# Side-chain swaps in a nanobody against a DUF4304 domain-containing protein

The target is a DUF4304 domain-containing protein from Eubacteriales: MTFFEKEMRKLFQHGLSFQETIFAGRACYGKLDEDIRVRMEFATEGVADHYSALKVTLLNRKEGPIDSLLLRFSEVLGRKQTTNPNFREGMFPHIWKDGNDFAWYVCQPTAADYKTLADAVGSYTSMFQGEDLSQGMGDMTL

The starting nanobody, numbered sequentially along its chain: EVQLVESGGGLVQAGGSLRLSCVASGITIEGAFLAWYRQPPGNERDWVATIRGDKTVYADSVKGRFTVSRDNAKNTLYLQMNSLEPEDTATYYCWDYKRQIWGQGTLVTVSS

Predicted complex (target, then binder):
């Protein structure tokens, strides 16, 4: 199990759920309903191997991408208090590559942080449940 | 420049009601992805409710007691809070998902 898969599963442990989930590489795909899928992935913002956000993409089975959200840790989790004097103000949890592995820097997210992320993803994605952008009856010819 | 400004906080007795406002500028609140969050004293921020278009979702702890609405003409988001409990004491913030901006917050204190 990869670092990114382990971290994504912590969101599921803190209240995020979908009808089905599939891990593919660094991305997790969740089924929101028959027409809508959700791709969730840790994302960089222009610095290789520095993951500062969670990108959430709403996918319609027929139409492809319909919306996306970049949940920046600096905004959603905010600044973190740390005992390390080198990580005072302006710091937030983020993922860096450490040798051959990945790790959280500044601090490990707390249970409350995972819940905050799970709530943000869940509340965002739930707004698309039941949207049928493919004109379902026309496609069925019933 | 996008801004969110909360107001309407104050002291209220348990069982009482309060309506918070979040006035937006620099964005059109109609169709915006907005949320209410709260931060109890000394604790982390908790999600309260989210609105997009005509659809709303609520945290379990506030369902049936809190209602989100908006007035597009005033570019304002509301949080109607009923049957308030001491556990609802917090600074309440509105948040824009897409721009990831927070308001300054408005303090609600619920006394027993």
């Amino acid at each position: 199990m990869t670092f990114f898969e382990k971290e994504m599963r912590k969101l599921f442990q803190h209240g995020l759920s979908f009808q089905e989930t599939i891990f593919a590489g660094r991305a997790c795909y969740g089924k929101l309903d028959e027409d809508i899928r959700v791709r969730m992935e840790f994302a960089t913002e222009g610095v290789a191997d520095h993951y500062s956000a969670l990108k959430v993409t709403l996918l319609n089975r027929k139409e492809g991408p319909i919306d996306s959200l970049l949940l920046r840790f600096s905004e959603v989790l905010g600044r973190k208090q740390t005992t390390n004097p080198n990580f005072r103000e302006g710091m937030f949890p983020h993922i860096w590559k450490d040798g051959n592995d990945f790790a959280w820097y500044v601090c490990q997210p707390t249970a409350a942080d995972y819940k905050t992320l799970a709530d943000a993803v869940g509340s965002y994605t739930s707004m698309f449940q039941g949207e049928d952008l493919s004109q379902g009856m026309g496609d069925m010819t019933l | 420049e996008v801004q969110l400004v909360e107001s309407g906080g104050g002291l209220v007795q348990a069982g009482g009601s309060l309506r918070l406002s979040c006035v937006a500028s620099g964005i059109t609140i109609e169709g915006a992805f907005l949320a209410w969050y709260r931060q109890p004293p000394g604790n982390e921020r908790d999600w309260v409710a989210t609105i997009r278009g005509d659809k709303t979702v609520y945290a379990d702890s506030v369902k049936g007691r809190f209602t989100v609405s908006r007035d597009n003409a005033k570019n304002t988001l509301y949080l109607q809070m009923n049957s308030l409990e001491p556990e609802d004491t917090a600074t309440y913030y509105c948040w824009d998902y897409k721009r990831q901006i927070w308001g300054q917050g408005t303090l609600v204190t619920v006394s027993s």

All structures and binding effects here are computed, and only experiments could confirm them.

## T50E

What happens when T50, in the binder's CDR2, becomes glutamate? The mutant is much less likely to bind, by the model. T50 packs against the target's M127, whereas with E50 no reliable binding pose emerges. A charged group is probably hard to accommodate beside this nonpolar side chain.

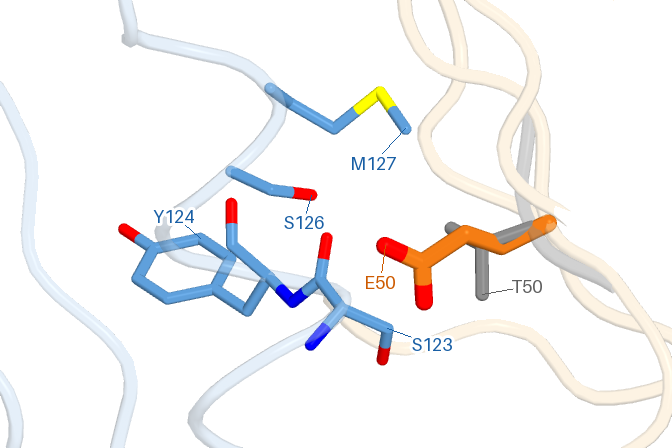
T50E laid onto the earlier design's pose, with the old side chain gray, the new one orange and target S123, Y124, S126 and M127 blue. These views use one predicted model apiece and draw its polar contacts as dashes; the text follows the consensus of the predictions, so the two can differ.

## K55V

How does valine compare with lysine at CDR2 position 55? Predicted binding is weaker. K55 rests against target M127 and hydrogen-bonds to the backbone of S126 and Q129. Valine keeps the packing but has no side-chain donor, so the lost hydrogen bonds plausibly account for the decline.

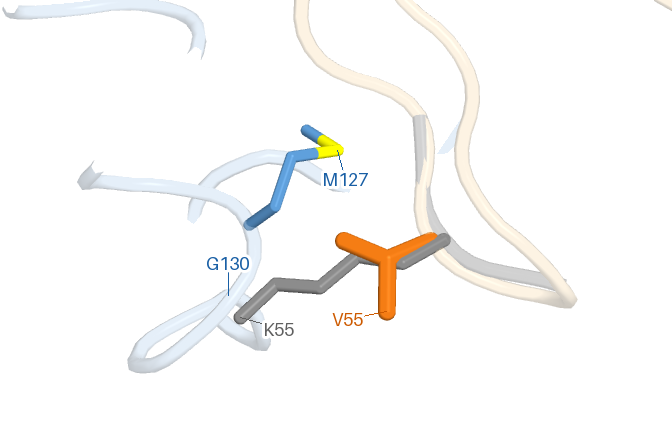
K55V, with the old binder laid onto the new pose, near target M127 and G130.

## R52Y

What does tyrosine do in place of CDR2's R52? The swap is predicted to be very harmful. Arginine packs against target M127 and F128, hydrogen-bonds to the M127 backbone and forms a salt bridge with E131. With tyrosine, the model cannot place the binder with confidence, suggesting that a neutral ring is a poor substitute for a long, positive side chain.

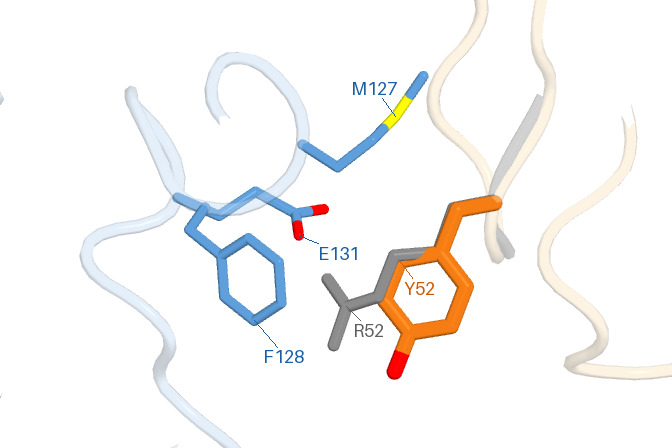
R52Y beside target M127, F128 and E131.

## G53R

What follows from replacing G53 in CDR2 with arginine? This mutant is expected to be a stronger binder, and it becomes the baseline. Glycine makes no consistent contact, while arginine reaches the target's D139 to form a salt bridge. The gain probably comes from offering an extra positive charge to the target's acidic tail.

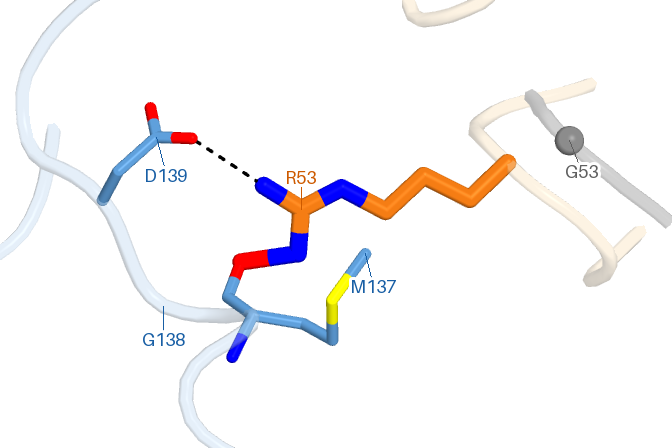
G53R with target M137, G138 and D139.

## K98F

How does the binder fare with phenylalanine replacing K98 in CDR3? Predicted binding is far weaker. Lysine forms a salt bridge with D67 and a hydrogen bond to the backbone of S68, both on a target strand. The mutant adopts a different pose, in which F98 lies against L69 and L71 and makes a backbone-to-backbone hydrogen bond with V76. These contacts apparently cannot replace lysine's polar anchor.

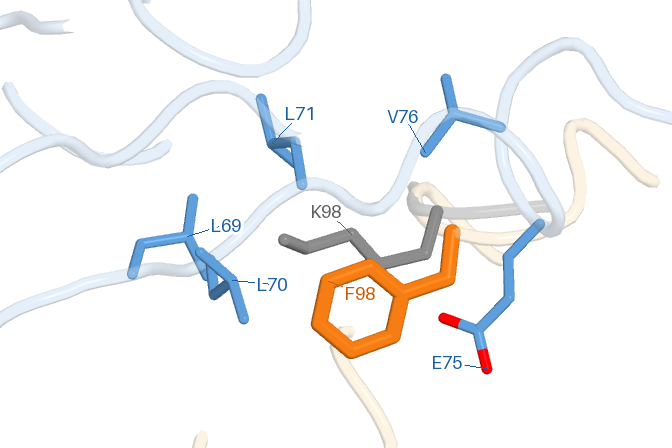
K98F, with the old binder laid onto the new pose, alongside target L69, L70, L71, E75 and V76.

## F33S

What is the effect of shrinking CDR1's F33 to serine? The swap is predicted to be harmless but brings no clear gain, so the baseline keeps F33. The ring packs against Y124, M127 and F128 on a target helix, while serine only grazes Y124. The binder's T50 gains a contact with target S123, which may partly compensate. Despite its contacts, the ring seems dispensable.

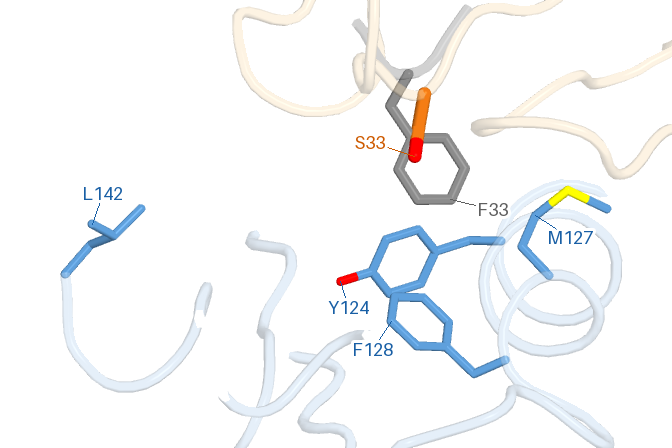
F33S among target Y124, M127, F128 and L142.

## V57N

What changes when V57 in CDR2 becomes asparagine? The model rates this mutant as more likely to bind, and N57 joins R53 in the baseline. Valine only packs against target M127. Asparagine preserves that contact and adds a hydrogen bond to S126, so its amide seems better matched to a spot with both polar and nonpolar neighbors.

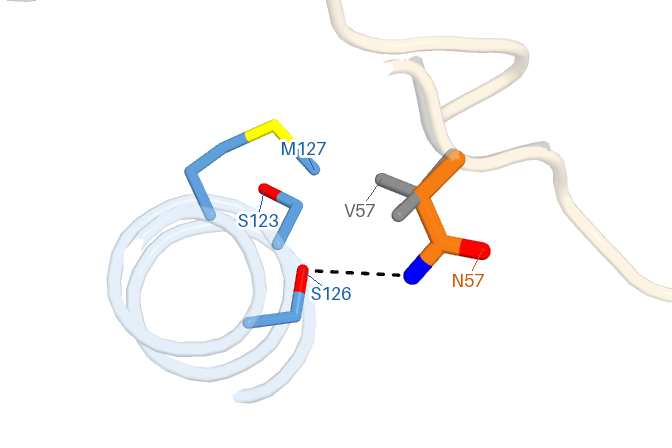
V57N next to target S123, S126 and M127.

## R52K

How does lysine perform in place of R52? A weaker binder is expected. Lysine still packs against target M127 and F128 but loses the salt bridge to E131. The binder's R53, which by now also pairs with E131, loses its bridge too, and binder W95 parts from target L71. Taken with R52Y, this suggests that the site depends on arginine's reach and broad guanidinium group as well as its charge.

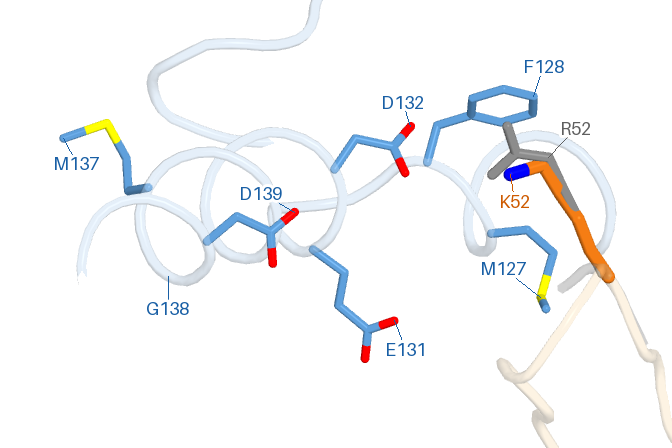
R52K with target residues including M127, F128, E131 and D139.

## F33I

What does isoleucine bring to CDR1 position 33? The swap is predicted to be helpful and enters the baseline. I33 keeps phenylalanine's packing against target Y124 and F128 but gives up M127, and binder K55 loses its hydrogen bond to the target's S126 backbone. These losses do not explain the gain. Perhaps isoleucine fits more comfortably than the ring while retaining packing that serine lacks.

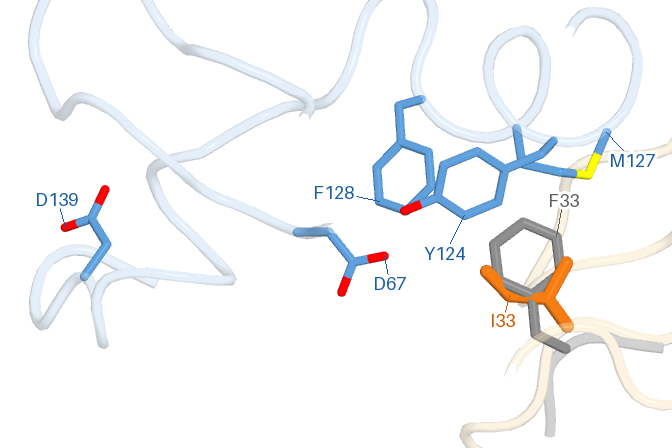
F33I near target D67, Y124, M127, F128 and D139.

## T56M

What comes of exchanging T56 in CDR2 for methionine? Binding is predicted to weaken. Both residues merely brush target M127, so the longer side chain adds no real packing. The contacts offer no explanation for the decline.

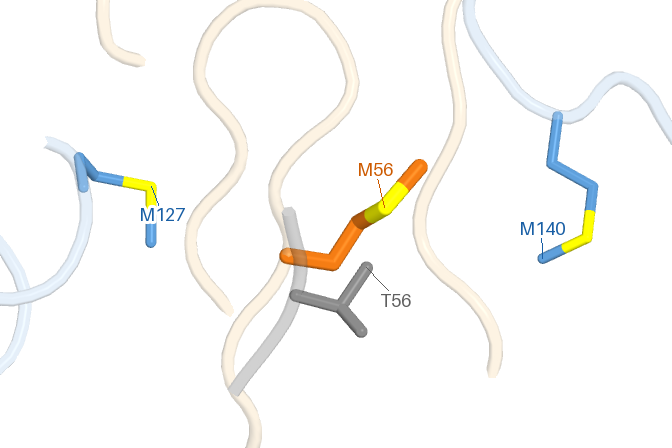
T56M with target M127 and M140.

## Q100I

How does isoleucine compare with Q100 in CDR3? Predicted binding is about the same, and the baseline stands. Glutamine hydrogen-bonds to the target backbone at L70 and R72 and packs against L71, R72 and E75. Isoleucine retains only the E75 contact, which implies that glutamine's network yields little net benefit.

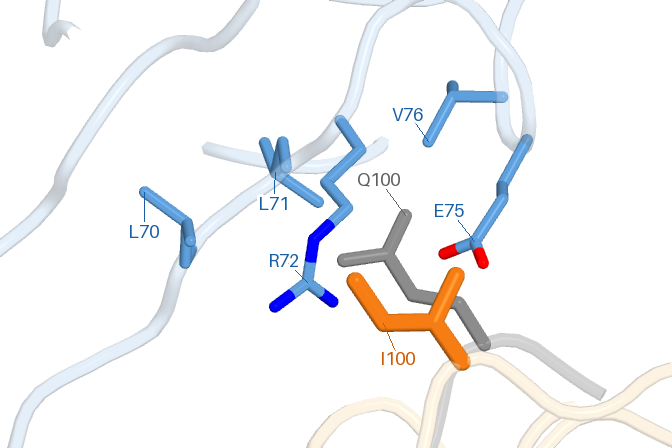
Q100I beside target L70, L71, R72, E75 and V76.

## T56E

What results from placing glutamate at binder position 56? The mutant is expected to be a much weaker binder. Like threonine, E56 only skims target M127, but the pose shifts. That contact does not explain the result. Since methionine also fares worse, the β-branched threonine may help hold CDR2 in shape, and a negative charge may add a penalty near this acidic target.

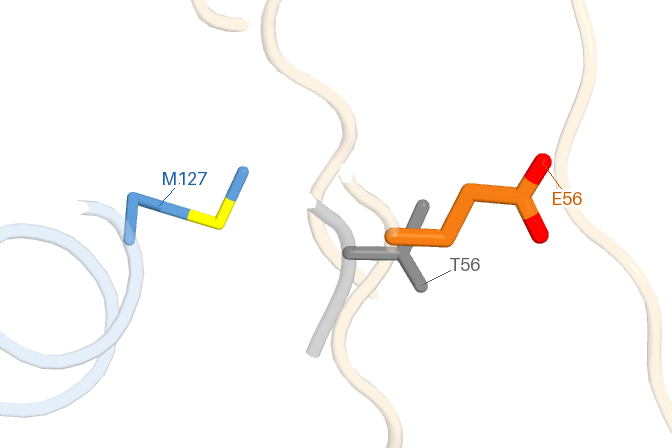
T56E and target M127.

## Q100S

What happens with serine in place of the binder's Q100? Predicted binding is stronger, and S100 is carried into the baseline. Serine gives up glutamine's contacts with target L70, L71 and R72, but packs against E75 and hydrogen-bonds to it. Isoleucine also touches E75 without any gain, so the hydroxyl's bond to this residue is the likely advantage.

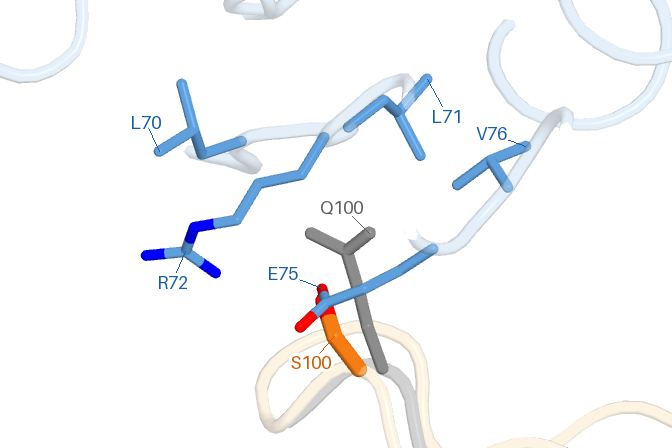
Q100S alongside target L70, L71, R72, E75 and V76.

## T50E on the current baseline

How does glutamate at position 50 fare alongside I33, R53, N57 and S100? It is again predicted to be very harmful. Threonine's packing against target M127 gives way to a complex with no dependable pose. The same result in two backgrounds suggests that the mismatch is local to this position.

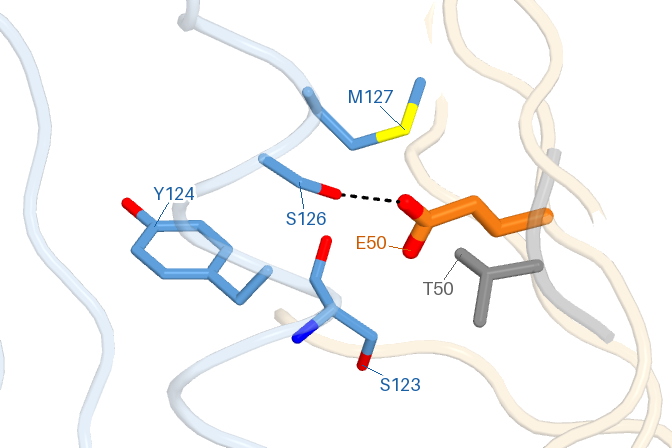
T50E with target S123, Y124, S126 and M127.

## K55G

What is the effect of turning the binder's K55 into glycine? By the model, binding becomes far less likely. In the baseline, lysine packs against target M127 and hydrogen-bonds to the Q129 backbone, while the glycine mutant has no convincing pose. Valine at least keeps the packing and suffers less, so both parts of lysine probably contribute. Glycine may also loosen the loop.

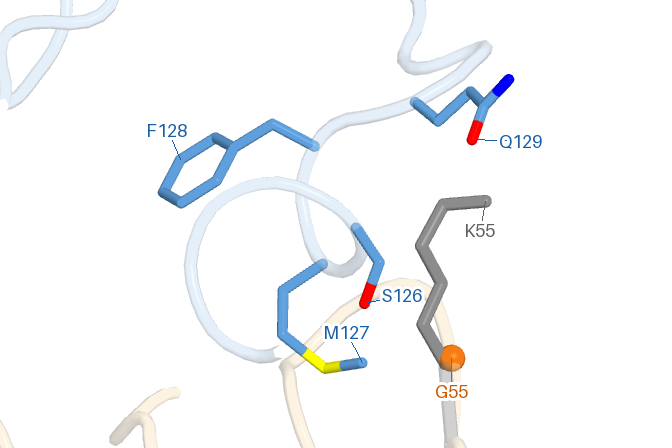
K55G laid onto the earlier design's pose, near target S126, M127, F128 and Q129.

## The resulting design

The best design combines F33I, G53R, V57N and Q100S. It is expected to be a much stronger binder than the starting nanobody, and its interface is modelled with confidence.

Its sequence: EVQLVESGGGLVQAGGSLRLSCVASGITIEGAILAWYRQPPGNERDWVATIRRDKTNYADSVKGRFTVSRDNAKNTLYLQMNSLEPEDTATYYCWDYKRSIWGQGTLVTVSS

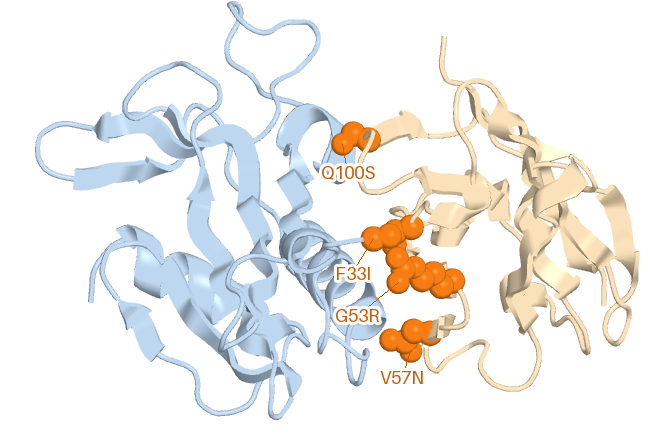
The whole final complex, with the target pale blue, the binder pale orange and the side chains that differ from the start as orange spheres.

## What this target wants from a binder

The predictions favor nonpolar packing on the target's Y124, M127 and F128, surrounded by well-placed polar groups. CDR2 carries much of this interface. It does best with a small, uncharged T50 against M127, arginines at 52 and 53 pairing with E131, K55 reaching the Q129 backbone, and N57 hydrogen-bonding to S126. In CDR1, a medium-sized hydrophobic I33 is preferred over phenylalanine or serine.

CDR3 holds a neighboring patch, where the model favors K98 against target D67 and the small hydroxyl side chain of S100 against E75. The binder's W47, W95, Y97 and W102 also contact the target, though no mutant tests their importance.

The predictions argue against glutamate at 50 or 56, against replacing R52 even with lysine, and against trading K55 or K98 for nonpolar residues. They also favor keeping T56, although it hardly meets the target.